Mutating an antibody against a NUDIX domain-containing protein

The target is a NUDIX domain-containing protein: MNSRTIVSAIIEKDNKLLFGRKSPNIGPYPNTWHLLGGGMKKNETFESAVRREVKEEANIDVEIIEKVGVDEDDEPNKHGQLTHYIFHVYKVRYISGEIKPGDDITELKWIDKDKINELDLCRPSKKLFSD

The starting antibody Fv, numbered sequentially along its heavy (H:) and light (L:) chains, is: VH: EVQLVESGGGLVQPGGSLRLSCAASGFIFSSITMHWVRQAPGKGLEWVGWIFPEYSFKNYADSVKGRFTISADTSKNTAYLQMNSLRAEDTAVYYCAREHIDPRIGRSVFGTFGYWGQGTLVTVSS VL: DIQMTQSPSSLSASVGDRVTITCRASQDDLEGFAWYQQKPGKAPKLLIYSASNLDSGVPSRFSGSGSGTDFTLTISSLQPEDFATYYCQQQFLSRSTFGQGTKVEIK

Computed backbone of the complex, before any changes:
């Protein structure tokens, strides 16, 4: 089984968190809301990857607050191959920029922290934000 | 001043249940990872699990997964360890611990324990 | 999980001696490494974080070194208050493992 390391960003602005949604059939966890993030580049730190992915997907700058933890999940990739995903999750704060969907992201949404469970979240985000 | 106070330890029979509490003060409880670490009498330290209270994100050592549940109540600044299906090998002093803050950069060092409570004893015996 | 082999398991030394304690990890590329001191009946106390950084208030006679799989705690001139058990700890993928401990007895 293939393994893939992902960074994920809990992006905070005031009392809201930023989530993204991809076009159907792109990547794992289709048709759900998810944290922004993605794979590592060669010789990249996790924090550098977080800042880069957030910039690519949402066109904003963020500062790292802290590492939240690491989680793991098995999910078919976009080619149907079962893949072991390792998620390095970071809490970050919005600094600047106007959000603009980029890369594979088709929609971005700021959600009040107390309303996150009203979204149709991907499985890793459901675990992270469970009551 | 950071303080961590464990409570809830005691004597319990095998197969029984017990809930430990870790009352925290002196820091922003919701935004830092809390850990449970145990030490059997005369033995070394064993990491049990952690929780990030704000999002209730958590992980467990394999030895306790499926039997123990970590939770937190941010309104009470308290972390909990619910222990079910207890076994004799779960007999230990249980510590809660908070991550170290690296003063050079002002951020937590994940998985390094800068502050510890004084521990609460759990004895699992017939 | 990653195995931590700590040695020696115990030692006796005189005040003023240089003491060296080692830990070996079963793999490299660890994400965190620390040393703790524990006195009887007390909670552990952090000495060294990130392999070589001395925690605030820890005497300068303590030092940590190492990378990859091999890590060392050194006490340059042992003092009577250094009687304790010492533990190394690694962190990788948000999971932790401790060494078995080294008991230091002052002769």
């Amino acid at each position: 089984m293939n393994s893939r390391t992902i960074v994920s960003a809990i992006i905070e602005k005031d009392n809201k968190l930023l989530f993204g949604r991809k076009s159907p059939n792109i990547g794992p966890y289709p048709n759900t809301w998810h944290l922004l993030g993605g794979g590592m580049k060669k010789n990249e730190t996790f924090e550098s990857a977080v800042r880069r992915e957030v910039k690519e997907e949402a066109n904003i700058d963020v500062e790292i607050i802290e590492k939240v933890g690491v989680d793991e999940d098995d999910e078919p990739n976009k080619h149907g191959q079962l893949t072991h995903y390792i998620f390095h999750v970071y809490k970050v704060r919005y600094i600047s920029g106007e959000i603009k969907p980029g890369d594979d992201i088709t929609e971005l949404k700021w959600i009040d922290k107390d309303k996150i469970n009203e979204l149709d979240l991907c499985r890793p985000s459901k675990k992270l934000f469970s009551d | 001043e950071v303080q961590l106070v464990e409570s809830g330890g005691g004597l319990v029979q095998p197969g029984g249940s017990l809930r430990l509490s870790c009352a925290a003060s002196g820091f922003i409880f919701s935004s830092i990872t809390m850990h449970w670490v145990r030490q059997a009498p005369g033995k070394g330290l064993e990491w049990v699990g952690w929780i990030f209270p704000e999002y209730s994100f958590k992980n467990y050592a394999d030895s306790v997964k499926g039997r123990f549940t970590i939770s937190a109540d941010t309104s009470k600044n308290t972390a909990y360890l619910q222990m079910n299906s207890l076994r004799a090998e779960d007999t230990a002093v249980y510590y809660c611990a908070r991550e170290h803050i690296d003063p050079r950069i002002g951020r937590s060092v994940f998985g390094t324990f800068g502050y510890w409570g004084q521990g609460t004893l759990v004895t699992v015996s017939s | 999980d990653i195995q931590m082999t700590q040695s020696p398991s115990s030692l006796s030394a005189s005040v003023g001696d240089r003491v060296t304690i080692t830990c070996r990890a079963s793999q490299d590329d660890l994400e965190g490494f620390a040393w703790y001191q524990q006195k009887p009946g007390k909670a552990p106390k952090l000495l060294i974080y990130s392999a070589s950084n001395l925690d605030s208030g820890v005497p300068s006679r303590f030092s940590g070194s190492g990378s990859g799989t091999d890590f060392t705690l050194t006490i340059s001139s042992l003092q009577p208050e250094d009687f304790a058990t010492y533990y190394c700890q690694q962190q990788f993928l948000s999971r932790s493992t401790f060494g078995q401990g080294t008991k230091v007895e002052i002769k």

All structures and binding outcomes here are computed predictions, not laboratory measurements.

The first variant combines H:isoleucine 32 to asparagine, H:phenylalanine 52 to glutamate and H:serine 56 to threonine. In the starting design, our initial parent, H:Phe52 rests against target Glu66 and Val68, H:Ser56 grazes target Leu128 and Ser130, and H:Ile32 makes no stable contact. Together, the mutations greatly weaken predicted binding, and the parent stays. The variant cannot be placed reliably on the target. Replacing an aromatic ring with an acid beside Glu66 could be responsible, but the three effects cannot be separated.

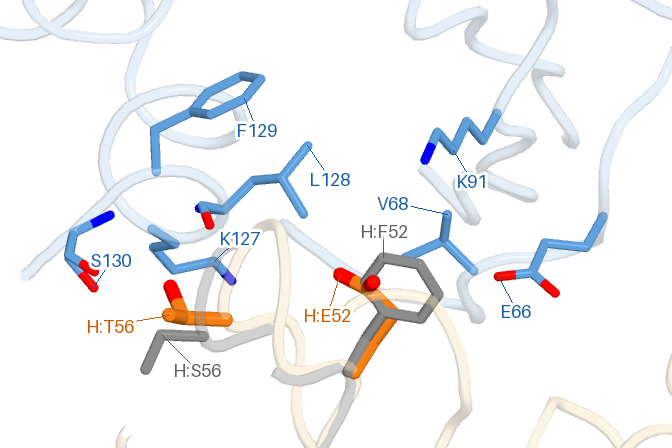
H:Phe52 to glutamate and H:Ser56 to threonine, overlaid on the parent's pose near target Glu66, Val68 and Leu128, with old side chains gray, new ones orange and target residues blue. Throughout, dashed lines are the polar contacts of just the one model drawn; the text counts only contacts that most of the models share.

L:leucine 93 to glycine removes a CDR-L3 side chain that leans on target Val70. The predicted outcome is a gain, and this variant becomes the parent. Glycine only brushes target Val70 and Glu72, but H:Tyr55 now meets target Val68 and H:Phe110 reaches Val70. Removing bulk may let the heavy chain settle against these valines.

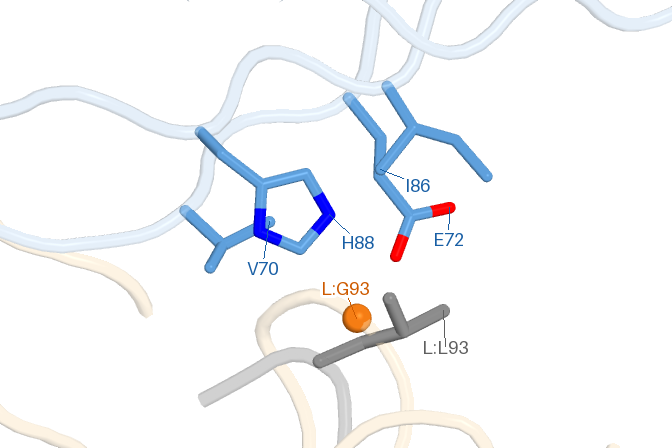
L:Leu93 to glycine, with target Val70, Glu72, Ile86 and His88.

H:phenylalanine 57 to leucine alters a CDR-H2 residue lying across target Val68, Gly69, Val70, Asp71, Val89 and Leu128. With leucine, the antibody is predicted to be a stronger binder, so the mutation is carried forward. H:Leu57 keeps all those neighbors except Val70. This largely hydrophobic patch may accommodate a branched aliphatic side chain more comfortably than a rigid ring.

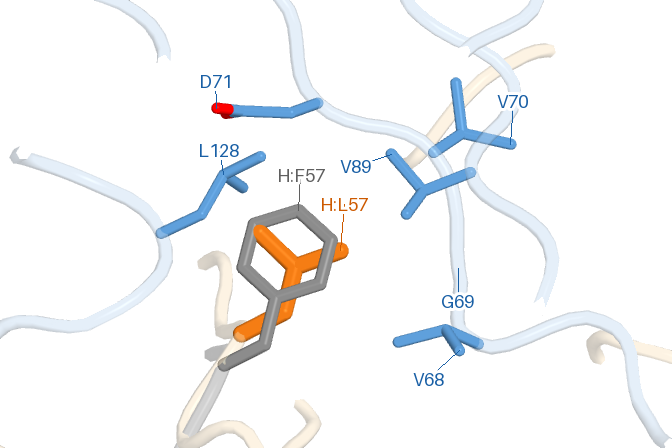
H:Phe57 to leucine, with target Val68, Asp71, Val89 and Leu128.

H:phenylalanine 29 to leucine changes a CDR-H1 residue with no lasting target contact. The variant is expected to bind much like the parent, which is retained. Leucine does not engage the target either, and a hydrogen bond from H:Ser31 to target Lys91 disappears at no evident cost.

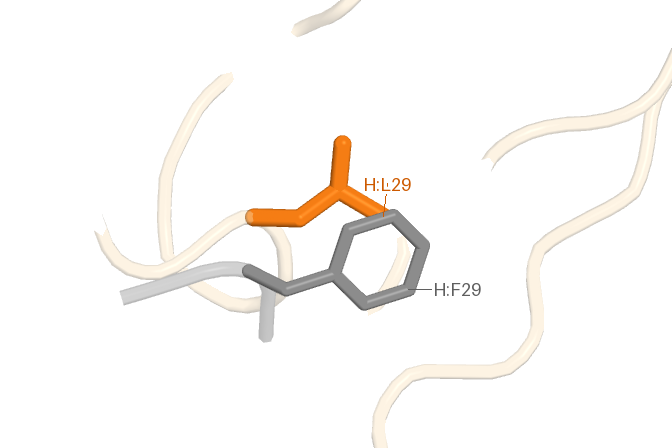
H:Phe29 to leucine, with no target residue close enough to show.

H:serine 56 to lysine, H:glutamate 99 to aspartate and L:serine 94 to alanine arrive together. In the parent, H:Ser56 skims target Ser130 and Asp131, H:Glu99 has no regular target partner, and L:Ser94 touches target Val70 and hydrogen-bonds to Glu72. The combination strengthens predicted binding and becomes the new parent. H:Lys56 lightly touches Asp131, H:Asp99 stays off the target, and L:Ala94 keeps Val70 but loses the bonds to Glu72. A lysine near an acid might help, but the contacts do not explain the gain, and no single mutation can take the credit.

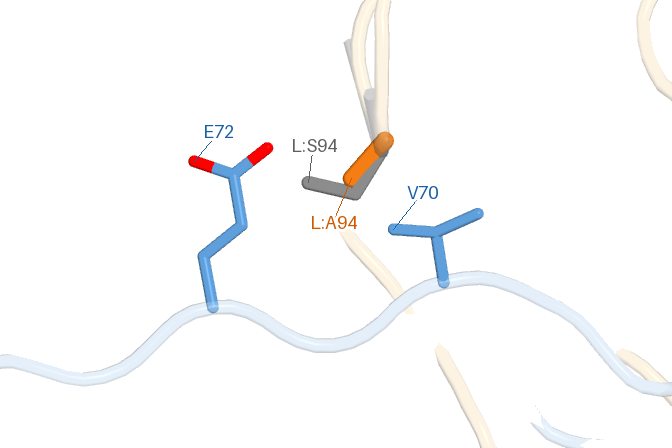
L:Ser94 to alanine, with target Val70 and Glu72.

L:arginine 95 to lysine shortens a side chain that forms a salt bridge with target Glu72. Against the parent, the computed result is a wash, and arginine stays. Lysine makes no consistent target contact, which suggests that this salt bridge contributes little.

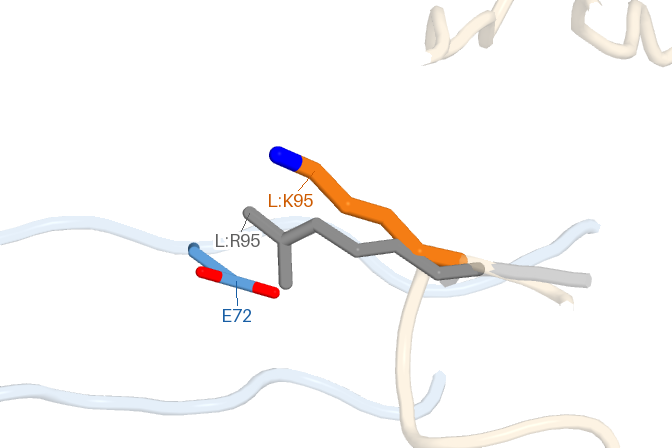
L:Arg95 to lysine, with target Glu72.

H:tyrosine 55 to serine replaces a residue that nestles against target Ile10, Val68 and Phe129 and hydrogen-bonds to Glu12. The variant is predicted to be a far weaker binder and is dropped. No reliable bound arrangement emerges. Serine retains a hydroxyl, but it is probably too short to reach Glu12 or cover the hydrophobic surface beneath the ring.

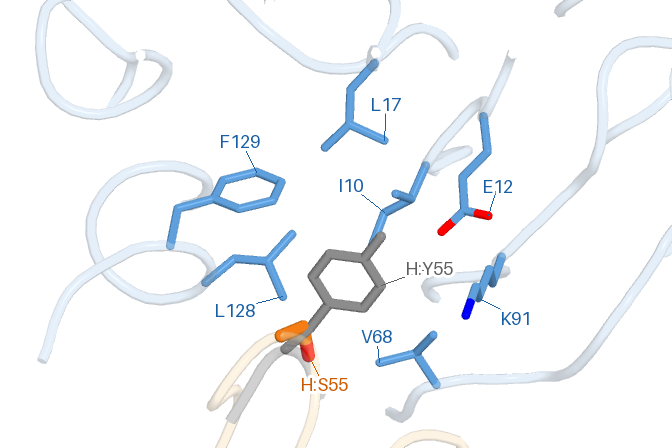
H:Tyr55 to serine, with target Ile10, Glu12, Val68 and Phe129.

H:serine 108 to lysine changes a CDR-H3 residue that hydrogen-bonds to target Glu66 through both backbone and side chain. As modelled, the variant binds worse than the parent and is set aside. Lysine instead lies along target Lys67 and bonds to its backbone. Elsewhere, H:Asn59 gains a bond to the target's Val70 backbone, but H:Ser31 loses Lys91, H:Tyr55 loses Val68, and H:Glu54 approaches the similarly charged Glu66. Serine's close hydrogen bonding seems to suit Glu66 better than a long, positive side chain does.

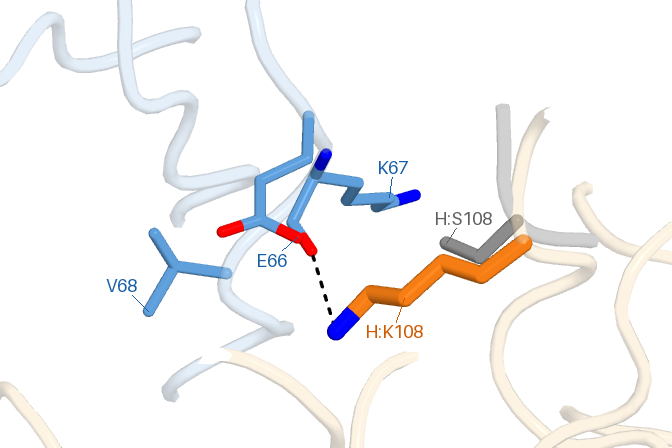
H:Ser108 to lysine, with target Glu66, Lys67 and Val68.

Another variant joins H:serine 108 to lysine with H:glycine 111 to asparagine and H:phenylalanine 113 to leucine. Of the original residues, only H:Ser108 consistently touches the target, at Glu66. The set weakens predicted binding, so the parent stands. Lysine again trades Glu66 for the Lys67 backbone, while the other two positions remain out of contact. H:Glu54 nears Glu66 and loses its salt bridge to target Lys113, and H:Ser31 lets go of Lys91. The lysine is the likely cause, given its effect alone.

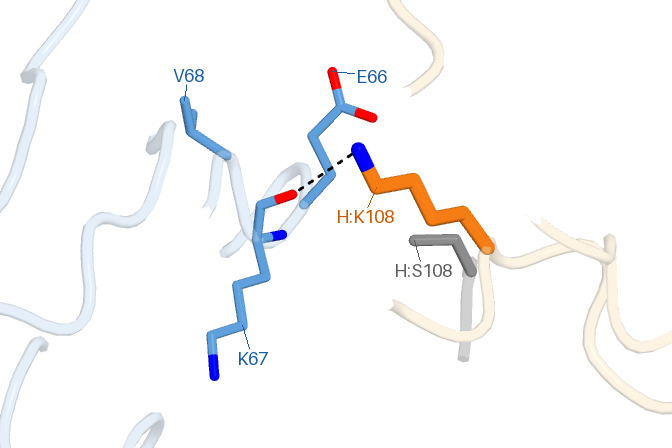
H:Ser108 to lysine in the combined variant, with target Glu66, Lys67 and Val68.

H:phenylalanine 110 to glutamine swaps out a ring that covers target Lys67, Gly69 and Val70. The predicted outcome is a loss, and phenylalanine is kept. Glutamine still touches Lys67 and hydrogen-bonds to the backbone of Lys67 and Val68, but it leaves Gly69 and Val70. The new bonds, which must compete with water, apparently cannot replace the ring's nonpolar contact.

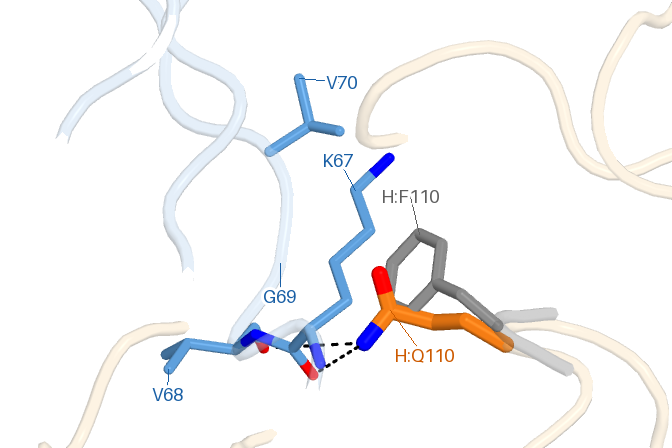
H:Phe110 to glutamine, with target Lys67, Val68, Gly69 and Val70.

H:arginine 107 to glycine removes a side chain that forms a salt bridge with target Glu47 and runs alongside Ile64 and Ile65. The variant is expected to be a much weaker binder than the parent and is discarded. Glycine holds none of these contacts, and neighboring H:Ser108 loses its backbone bond to target Glu66. Arginine probably anchors the loop, and glycine's flexibility may compound its loss.

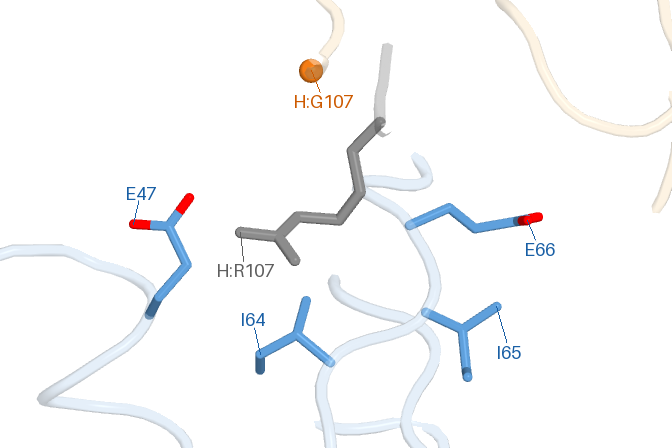
H:Arg107 to glycine, with target Glu47, Ile64, Ile65 and Glu66.

H:leucine 57 to valine trims the side chain touching target Val68, Gly69, Asp71, Val89 and Leu128. The antibody is predicted to bind worse, so leucine remains. Valine reaches only Val68 and Leu128, and H:Tyr55 slips off Val68. Although hydrophobic, valine appears too short to fill the site.

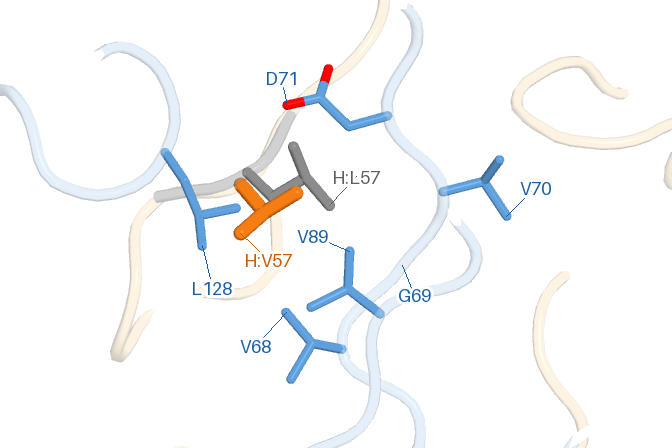
H:Leu57 to valine, with target Val68, Asp71, Val89 and Leu128.

H:leucine 57 to glycine takes the side chain off that same patch entirely. This weakens modelled binding, and the parent is unchanged. Glycine forms a backbone-to-backbone hydrogen bond with target Leu128. H:Thr33 gains a bond to the target's Val68 backbone, while H:Asn59 and L:Ala94 pick up Asp71. These additions seem not to make up for leucine's hydrophobic fit.

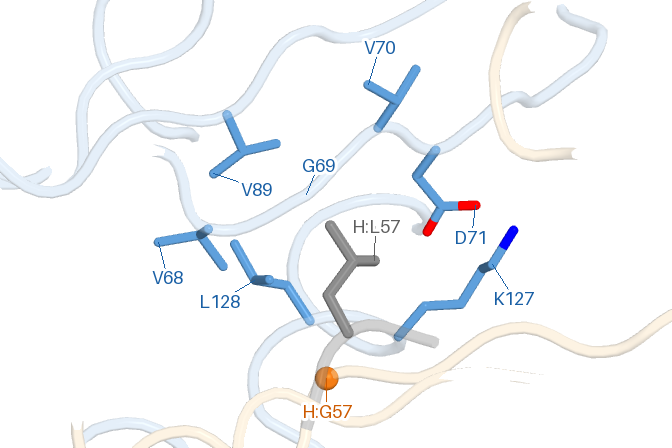
H:Leu57 to glycine, with target Val68, Asp71, Lys127 and Leu128.

H:leucine 57 to glutamate puts a charge where leucine spans target Val68, Gly69, Asp71, Val89 and Leu128. The computed outcome is a loss, and the mutation is not kept. Glutamate touches Val68, Asp71 and Leu128 and bonds to the Asp71 backbone, but sits near that residue's negative charge. H:Trp50 and H:Phe110 also lose target Val70. Repulsion and the cost of burying a charge are plausible reasons.

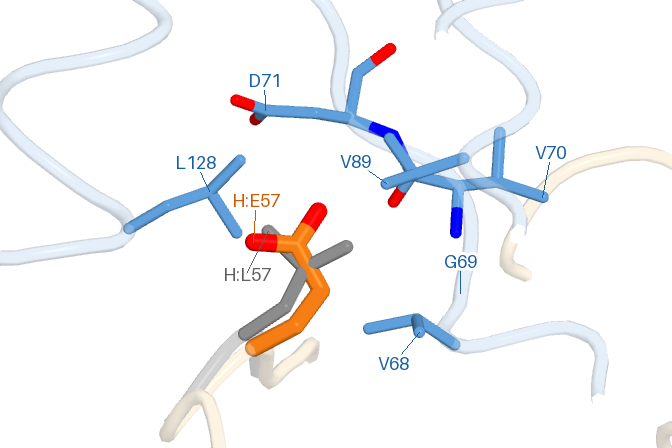
H:Leu57 to glutamate, with target Val68, Val70, Asp71 and Leu128.

The best design therefore carries L:Gly93, H:Leu57 and the jointly introduced H:Lys56, H:Asp99 and L:Ala94. It is predicted to bind far better than the starting antibody, with a confidently modelled interface.

Its sequence is: VH: EVQLVESGGGLVQPGGSLRLSCAASGFIFSSITMHWVRQAPGKGLEWVGWIFPEYKLKNYADSVKGRFTISADTSKNTAYLQMNSLRAEDTAVYYCARDHIDPRIGRSVFGTFGYWGQGTLVTVSS VL: DIQMTQSPSSLSASVGDRVTITCRASQDDLEGFAWYQQKPGKAPKLLIYSASNLDSGVPSRFSGSGSGTDFTLTISSLQPEDFATYYCQQQFGARSTFGQGTKVEIK

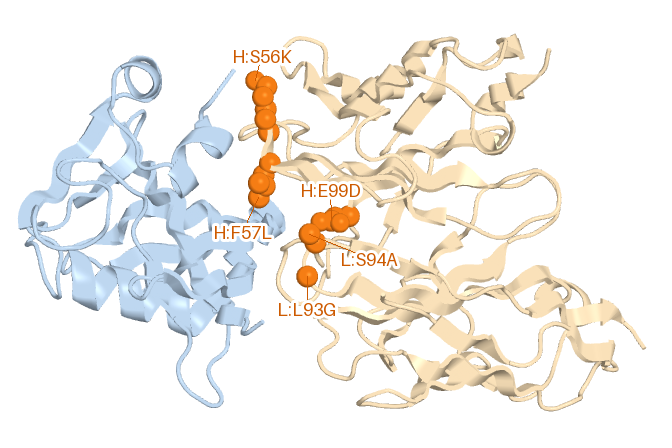
The whole final complex, with the target pale blue, the antibody pale orange and side chains that differ from the start as orange spheres.

The predictions favor a binder that covers the target's strand around Val68, Gly69 and Val70, and the adjoining hydrophobic surface, with well-fitted side chains. That means aromatic rings at H:Tyr55 and H:Phe110, and leucine at H:57, where it beats phenylalanine, valine, glycine and glutamate. H:Trp50 and H:Phe52 also line this strand, though neither is tested alone. At L:93, glycine is preferred to leucine.

Among polar contacts, the predictions favor H:Arg107 reaching target Glu47 and the small H:Ser108 bonding to target Glu66, while the salt bridge to target Glu72 looks dispensable. They argue against stripping down H:Tyr55 or H:Arg107, placing lysine at H:108, putting an acid beside target Asp71, or trading the heavy chain's hydrophobic contacts for extra hydrogen bonds.